# Antibody Fv substitutions against ribosomal protein uL22

The target was uL22, a protein of the bacterial large ribosomal subunit. Its site comprised a helix end, the adjoining loop and both termini.

Target sequence: MEVSATAKYVRMSPQRGRAIARELPGLEINQAMATLAFMPNRAAAEIAKVVKSAAANAEHNYALDRDALRIQSVVVNDGPALRRFRAKSRGRVGMYVKRSGHITVTVEDGMT

Starting Fv: VH: EVQLVESGGGLVQPGGSLRLSCAASGLTVSKHIMRWVRQAPGKGLEWVSLITRLGFTNYADSVKGRFIISRHNSKNILYLQMNSLRAEDTAVYFCARFRRSSDKDVWGQGTAVTVSA VL: DIQLTQSPSFLSASVGDRVTITCRASQGIEKYLAWYQQKPGRAPKLLIYAASKLRSGVPSRFSGSGSGTVFTLTISSLQPEDFATYYCQQLYLARLTFGQGTKLEIK

Predicted complex (target, then binder):
Amino acid sequence: MEVSATAKYVRMSPQRGRAIARELPGLEINQAMATLAFMPNRAAAEIAKVVKSAAANAEHNYALDRDALRIQSVVVNDGPALRRFRAKSRGRVGMYVKRSGHITVTVEDGMT
Amino acid sequence: EVQLVESGGGLVQPGGSLRLSCAASGLTVSKHIMRWVRQAPGKGLEWVSLITRLGFTNYADSVKGRFIISRHNSKNILYLQMNSLRAEDTAVYFCARFRRSSDKDVWGQGTAVTVSA
Amino acid sequence: DIQLTQSPSFLSASVGDRVTITCRASQGIEKYLAWYQQKPGRAPKLLIYAASKLRSGVPSRFSGSGSGTVFTLTISSLQPEDFATYYCQQLYLARLTFGQGTKLEIK
Repeated sequence: MEVSATAKYVRMSPQRGRAIARELPGLEINQAMATLAFMPNRAAAEIAKVVKSAAANAEHNYALDRDALRIQSVVVNDGPALRRFRAKSRGRVGMYVKRSGHITVTVEDGMT
Repeated sequence: EVQLVESGGGLVQPGGSLRLSCAASGLTVSKHIMRWVRQAPGKGLEWVSLITRLGFTNYADSVKGRFIISRHNSKNILYLQMNSLRAEDTAVYFCARFRRSSDKDVWGQGTAVTVSA
Repeated sequence: DIQLTQSPSFLSASVGDRVTITCRASQGIEKYLAWYQQKPGRAPKLLIYAASKLRSGVPSRFSGSGSGTVFTLTISSLQPEDFATYYCQQLYLARLTFGQGTKLEIK
């Protein structure tokens, strides 16, 4: 059985989020939360919130304790990007992009 | 060794109140979903209430609005406040921790509650 | 909520008999069913978890099977200490439910 939570339109780099997400499948929830807390970046903090939400959904709706849960998957998809323009030296204009992502965490009863 | 010990049962008149206690050792009540289950004399087992690790509560329809599950984390005690008691609440009350994928369930011995005029 | 219906509700049998108790769930619960034995004046004792896995220390004459909506508990050769009431319990939803019980008496 699998339980999910999703956060949409999260202000973060989806590419960085995917790099973090690759490290999480198979970890128990407490281990995943500890791993994410070790990482000092916005993407890890946002993924941690979604992991916590998925565990809470499992506890609320199903007979699942947090210590019996493990990460099945973490999927980070590209969200809308916001283009910004900033003046550069010598009269040039540079473009940069503010990115967002959608985080889906799926947990399962996989403690053995 | 994990142990749950209930207390606080007794005889009470309809409309009265009781508070049951469940003292835990070998497990931390705030780290698990804890539950109350009751059994009327000669009858089957009935789930009554739960409290989640984050403090969310849920109740069987038969007791909702009258019973309040709670816990004291530093004392490691689970409580069931039973108000507006009725004759049909007469039962042995167990506190328990259940696991769906292991054999690590824990039950207390139960405490008897009798609601009678 | 998920209703569990046990059959039979009452069973009379002799030492040495094979007995089978059935638990039917009102919706799919995968493998998340437990079987308990209860003797008068005592808390229930877990026998089987995850539909078919035997609790440590439970005699091998006990076995469980099933998934989805229909589950069975089998005692292969009944012993004097097996006369008790048996309950199934679903652990799929957080609002746990129990079967109504099966009382197993000596013939």

Initially, the heavy chain formed salt bridges with target Glu59, Asp65, Asp67 and Asp109, while light CDR-L3 lay along target Asn61 to Ala63. Residues are numbered sequentially along each chain. All structures and binding effects are model predictions, and experiments might show otherwise.

## 1. Light leucine 91 to methionine

Our model suggested that changing light leucine 91 to methionine hindered recognition of the target. Leu91, in CDR-L3, had only grazed target Ala63, and the variant could not be placed reliably. So marginal a contact did not explain the loss.

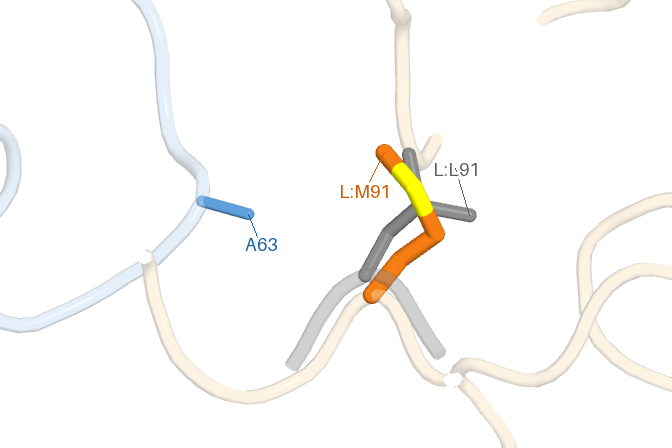
Light leucine 91 to methionine near target Ala63, with the old side chain gray, the new one orange and target residues blue. The close-ups each come from a single predicted structure, whose polar contacts are dashed; some don't hold up in repeat predictions, and the text doesn't count them.

## 2. Light tyrosine 92 to serine

Predicted binding was impaired when light tyrosine 92 became serine. The ring had rested against target Met1 and Tyr62, while its backbone hydrogen-bonded to that of target Ala63. No dependable binding geometry emerged with serine, which was probably too small to cover these hydrophobic side chains.

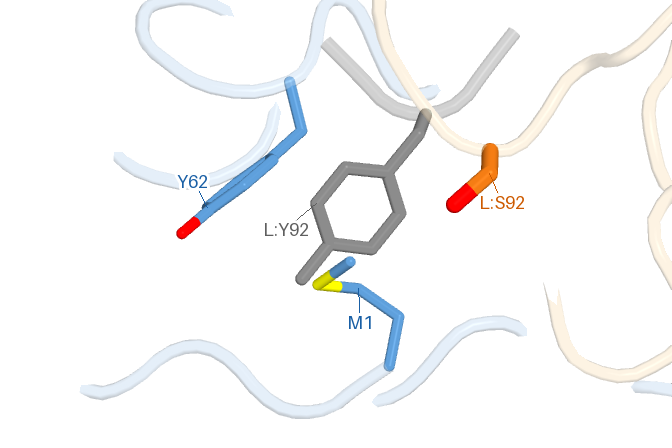
Light tyrosine 92 to serine, with target Met1 and Tyr62.

## 3. Heavy arginine 100 to tyrosine

Heavy arginine 100 to tyrosine gave a much worse predicted binder. In CDR-H3, Arg100 had lain against target Leu64 and formed a salt bridge with target Asp109. The variant's placement was uncertain, suggesting that a rigid, neutral ring could not replace a flexible cation.

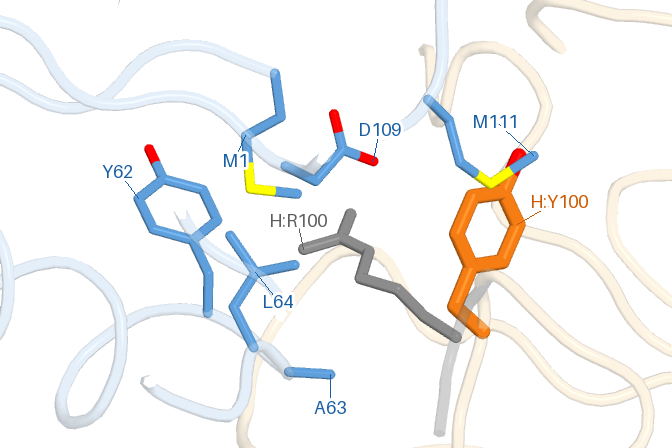
Heavy arginine 100 to tyrosine, with target Leu64, Asp109 and nearby residues.

## 4. Light alanine 94 to histidine

For light alanine 94 to histidine, the prediction was much weaker binding. Ala94 had nestled against target Asn61 and Tyr62, making a backbone-to-backbone hydrogen bond with the former. No reliable complex was obtained, plausibly because such a close approach left no room for an imidazole ring.

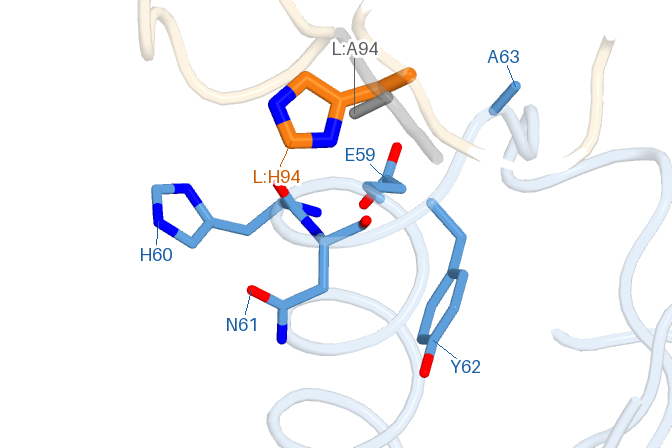
Light alanine 94 to histidine, with target Glu59 through Ala63.

## 5. Heavy leucine 54 to valine

With heavy leucine 54 changed to valine, modelled binding was sharply reduced. Leu54, in CDR-H2, had just brushed target Ala56, yet the variant lacked a well-defined position. The contacts did not account for so large an effect.

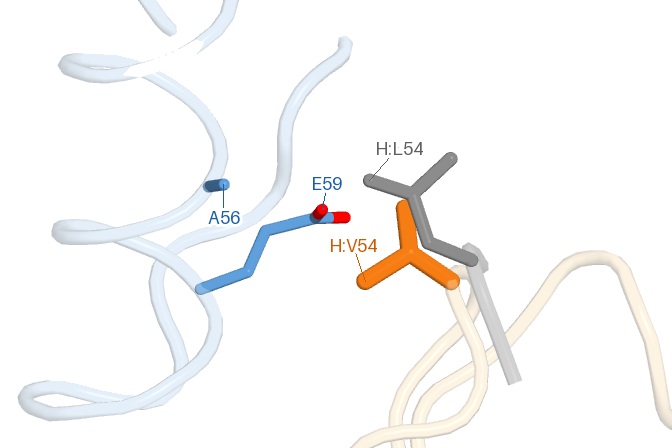
Heavy leucine 54 to valine, with target Ala56 and Glu59.

## 6. Heavy serine 101 to tyrosine

The model indicated that heavy serine 101 to tyrosine enhanced recognition. Serine had scarcely reached target Asp109. Tyrosine lay against target Asp109 and Met111 and hydrogen-bonded to Asp109 and the target Met1 backbone. Its long, hydroxyl-tipped side chain apparently suited the mixed polar and nonpolar surface where the termini met.

The Fv also shifted. Heavy Ile33 moved from target Glu59 to Ala63, heavy Arg53 exchanged its salt bridge with Glu59 for one with target Asp65, and heavy Thr52 gained a hydrogen bond to Glu59. These changes may have contributed. This variant became the running best.

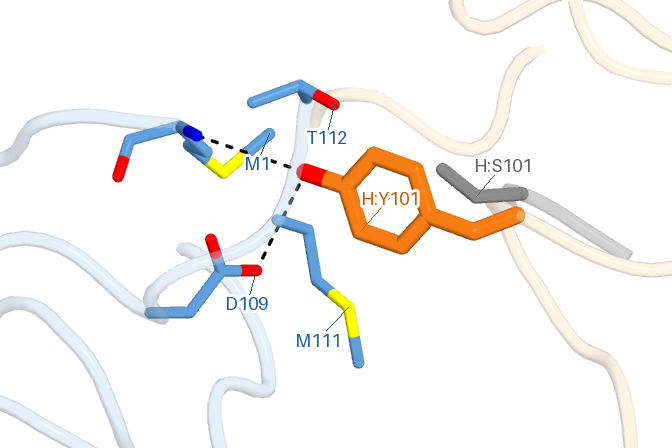
Heavy serine 101 to tyrosine, with target Met1, Asp109, Met111 and Thr112, and the old binder superimposed on the new pose.

## 7. Heavy arginine 53 to tyrosine

Computed binding was severely impaired by heavy arginine 53 to tyrosine. In the running best, Arg53 leaned on target Asp65 and formed salt bridges with it and target Asp67. The variant could not be positioned with confidence, probably because tyrosine offered this acidic patch no countercharge.

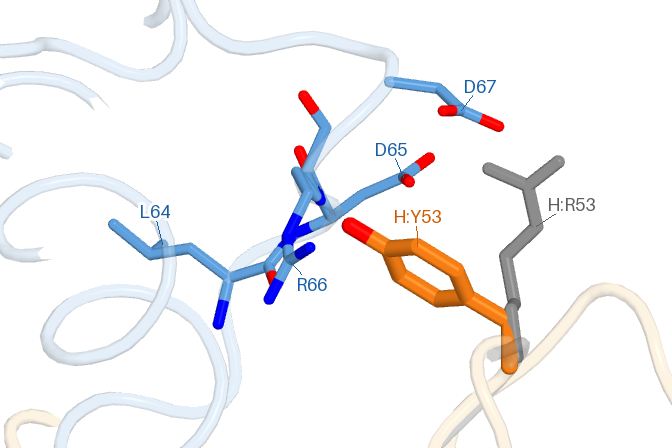
Heavy arginine 53 to tyrosine, superimposed on the earlier design's pose, with target Leu64 through Asp67.

## 8. Heavy arginine 53 to lysine

Heavy arginine 53 to lysine yielded a better predicted binder. Lysine retained both the close contact with target Asp65 and the salt bridges to target Asp65 and Asp67. This supported a need for positive charge, although the unchanged contacts did not explain lysine's advantage. Lys53 joined Tyr101 in the heavy chain of the running best.

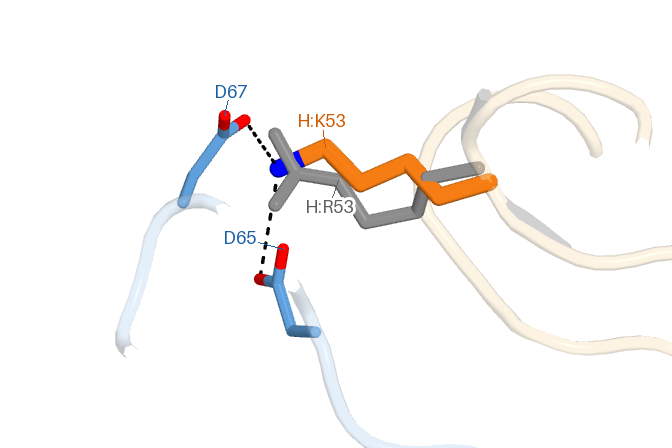
Heavy arginine 53 to lysine, with target Asp65 and Asp67.

## 9. Heavy lysine 53 and arginine 100 to histidine

For heavy lysine 53 to histidine together with heavy arginine 100 to histidine, the forecast was much poorer binding. Lys53 had paired with target Asp65 and Asp67, while Arg100 by now lay against target Met1 and hydrogen-bonded to the target Tyr62 backbone. The variant had no trustworthy placement. Histidine, shorter and mostly neutral, may have suited neither position, but the effects were not separated.

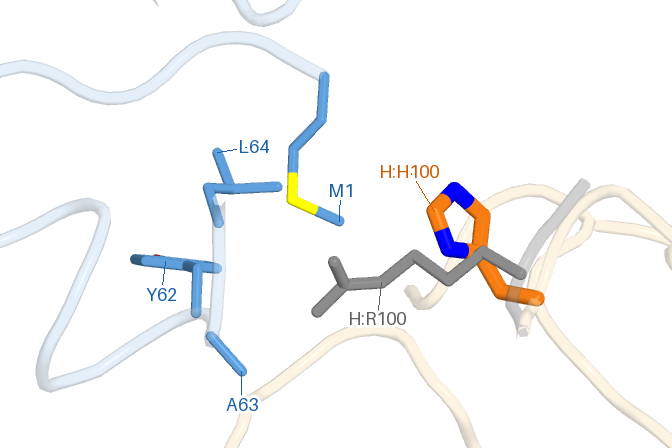
Heavy arginine 100 to histidine, superimposed on the earlier design's pose, with target Met1 and Tyr62 through Leu64.

## 10. Heavy arginine 100 to lysine

With heavy arginine 100 replaced by lysine, binding was expected to fall. Lysine kept the contact with target Met1 and the hydrogen bond to the target Tyr62 backbone, and also touched target Leu64. No lost contact explained the decline, though arginine's broad guanidinium group may have fitted better.

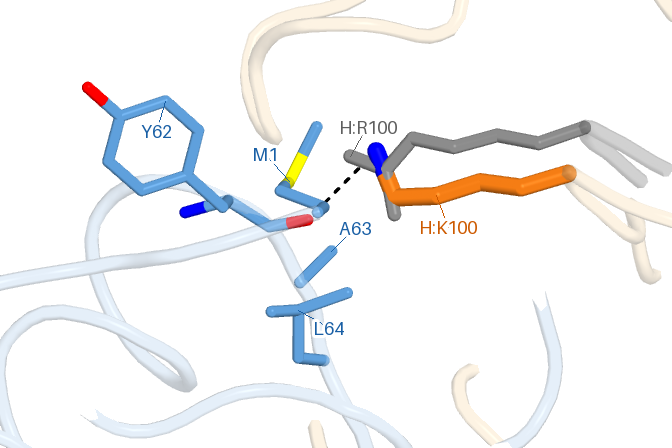
Heavy arginine 100 to lysine, with target Met1 and Tyr62 through Leu64.

## 11. Heavy arginine 100 to phenylalanine

Our model suggested that heavy arginine 100 to phenylalanine greatly hindered recognition. Arginine had engaged target Met1 and the Tyr62 backbone, whereas the variant's geometry was unresolved. Phenylalanine lacks a side-chain hydrogen-bond donor, but tyrosine had one and also fared badly in the earlier pose, so charge and shape probably mattered too.

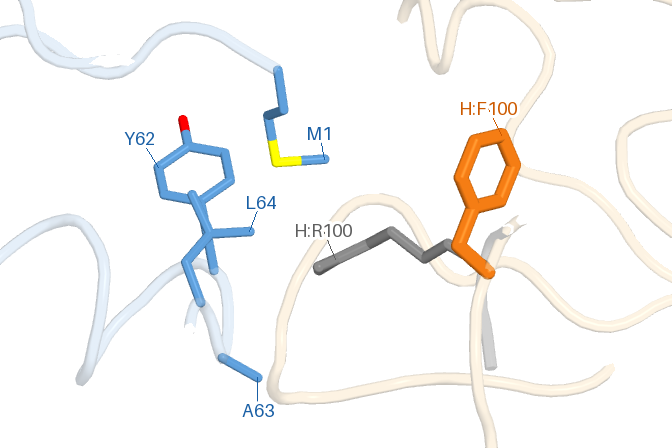
Heavy arginine 100 to phenylalanine, superimposed on the earlier design's pose, with target Met1 and Tyr62 through Leu64.

## 12. Light tyrosine 32 to serine

Predicted binding was strongly impaired by light tyrosine 32 to serine. This CDR-L1 ring had rested on target Met1, while serine made no lasting contact with the target. Methionine associates favorably with aromatic rings, and losing that cover probably accounted for the drop.

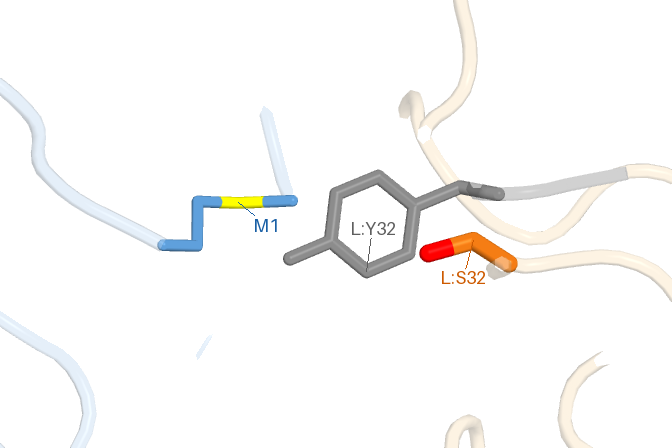
Light tyrosine 32 to serine, with target Met1.

## 13. Heavy arginine 100 to lysine and tyrosine 101 to arginine

Heavy arginine 100 to lysine, combined with heavy tyrosine 101 to arginine, produced a worse predicted binder. Lys100 again kept arginine's contacts and added target Leu64. Arg101 replaced tyrosine's hydrogen bond to target Asp109 with a salt bridge but lost the contact with target Met111. Because Lys100 alone was also unfavorable, Arg101 could not be assigned the loss, although its salt bridge did not rescue the pair.

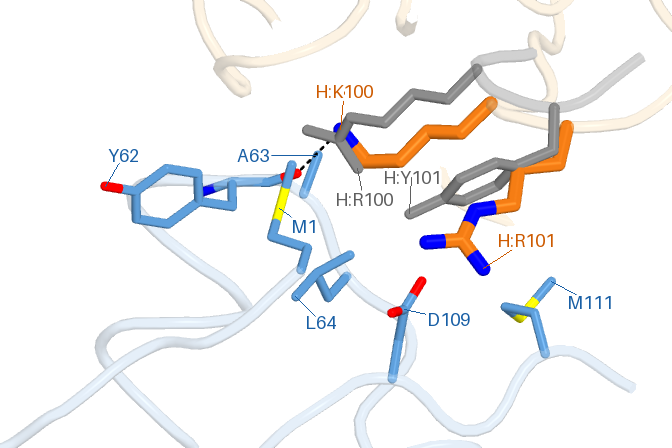
Heavy arginine 100 to lysine and tyrosine 101 to arginine, with target Met1, Tyr62, Leu64, Asp109 and Met111.

## 14. Light leucine 93 to glycine

For light leucine 93 to glycine, the calculation pointed to weaker binding. Leucine had pressed against target Tyr62, whereas glycine only skimmed target Asn61 and Tyr62. Light Tyr32 gained a hydrogen bond to the target Met1 backbone, but this apparently did not offset the lost hydrophobic contact or glycine's greater flexibility.

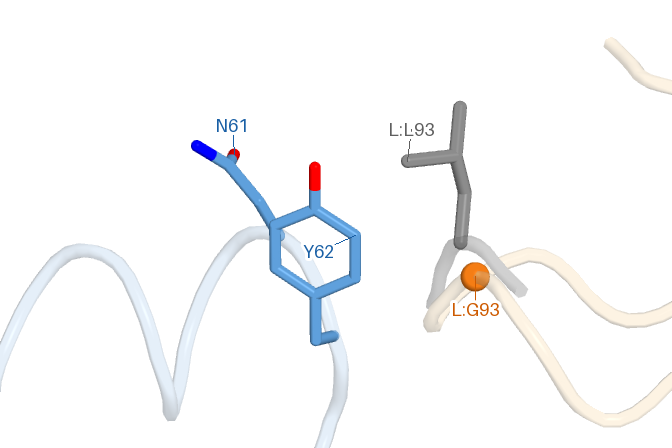
Light leucine 93 to glycine, with target Asn61 and Tyr62.

## 15. Heavy tyrosine 101 to proline

With heavy tyrosine 101 changed to proline, modelled binding was greatly reduced. Tyrosine had hydrogen-bonded to target Asp109 and lain against target Met111, and the variant could not be docked convincingly. Proline probably lacked the reach and hydrogen-bond donor needed, and may also have distorted CDR-H3.

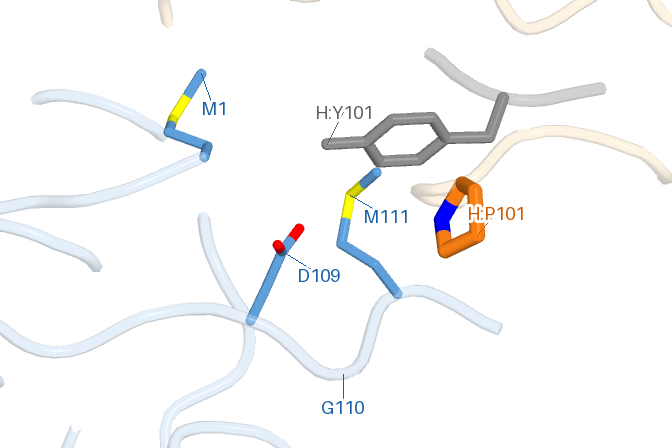
Heavy tyrosine 101 to proline, with target Met1 and Asp109 through Met111.

## 16. Heavy leucine 54 to threonine and phenylalanine 56 to tyrosine

The model indicated that heavy leucine 54 to threonine with heavy phenylalanine 56 to tyrosine enhanced recognition. In the shifted pose, Leu54 had lain against target Glu59 and Arg66. Threonine gave up Arg66 but stayed against Glu59 and hydrogen-bonded to it, supplying a hydroxyl that neither leucine nor valine could offer. Tyr56 preserved phenylalanine's contact with target His60. The new bond was a plausible contributor, but neither substitution was tested alone. Both were carried forward.

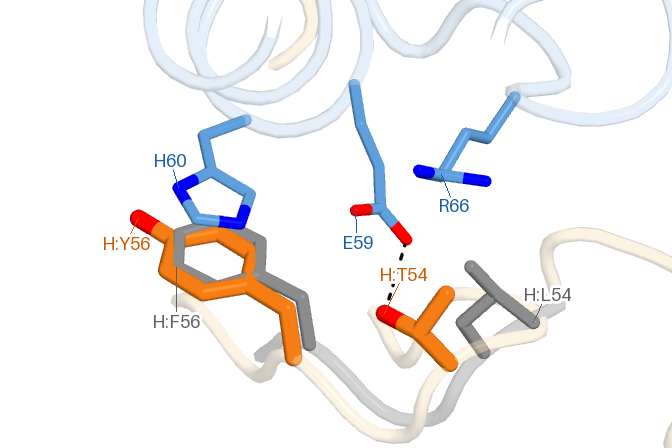
Heavy leucine 54 to threonine and phenylalanine 56 to tyrosine, with target Glu59, His60 and Arg66.

## Final design and target preferences

The best design overall carried heavy Lys53, Thr54, Tyr56 and Tyr101, with the light chain unchanged. It was predicted to bind far better than the starting Fv, with moderate confidence in the modelled interface.

Final Fv: VH: EVQLVESGGGLVQPGGSLRLSCAASGLTVSKHIMRWVRQAPGKGLEWVSLITKTGYTNYADSVKGRFIISRHNSKNILYLQMNSLRAEDTAVYFCARFRRYSDKDVWGQGTAVTVSA VL: DIQLTQSPSFLSASVGDRVTITCRASQGIEKYLAWYQQKPGRAPKLLIYAASKLRSGVPSRFSGSGSGTVFTLTISSLQPEDFATYYCQQLYLARLTFGQGTKLEIK

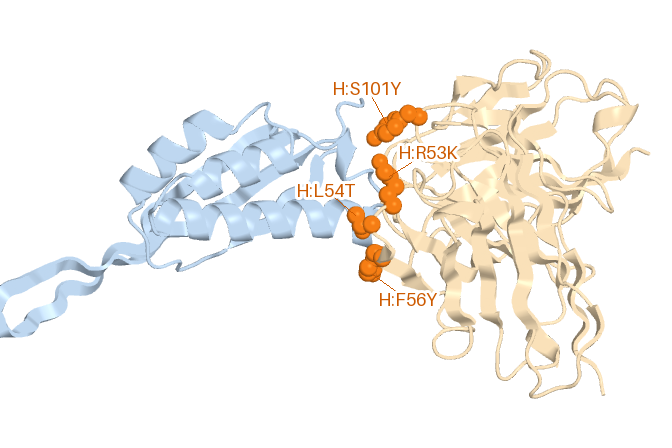
The final complex, with the target pale blue, the binder pale orange and side chains differing from the start as orange spheres.

At the target's termini, the predictions favored tyrosine at heavy 101, reaching Asp109 and Met111, and arginine at heavy 100, spanning Met1 and the Tyr62 backbone. They also favored covering target Met1 and Tyr62 with aromatic or hydrophobic side chains, supplied by light Tyr32, Tyr92 and Leu93, and keeping a small alanine at light 94 beside target Asn61.

For target Asp65 and Asp67, the predictions favored a cation at heavy 53, preferably lysine. The best design also presented hydroxyls to target Glu59 from heavy Thr52 and Thr54, and a ring to target His60 from heavy Tyr56, although their individual contributions were not established.

The predictions disfavored rings at heavy 53, heavy 100 and light 94, proline at heavy 101, and truncation of the light-chain residues covering target Met1 and Tyr62. Even conservative changes, namely lysine at heavy 100 and, in the starting design, valine at heavy 54 or methionine at light 91, carried a predicted cost.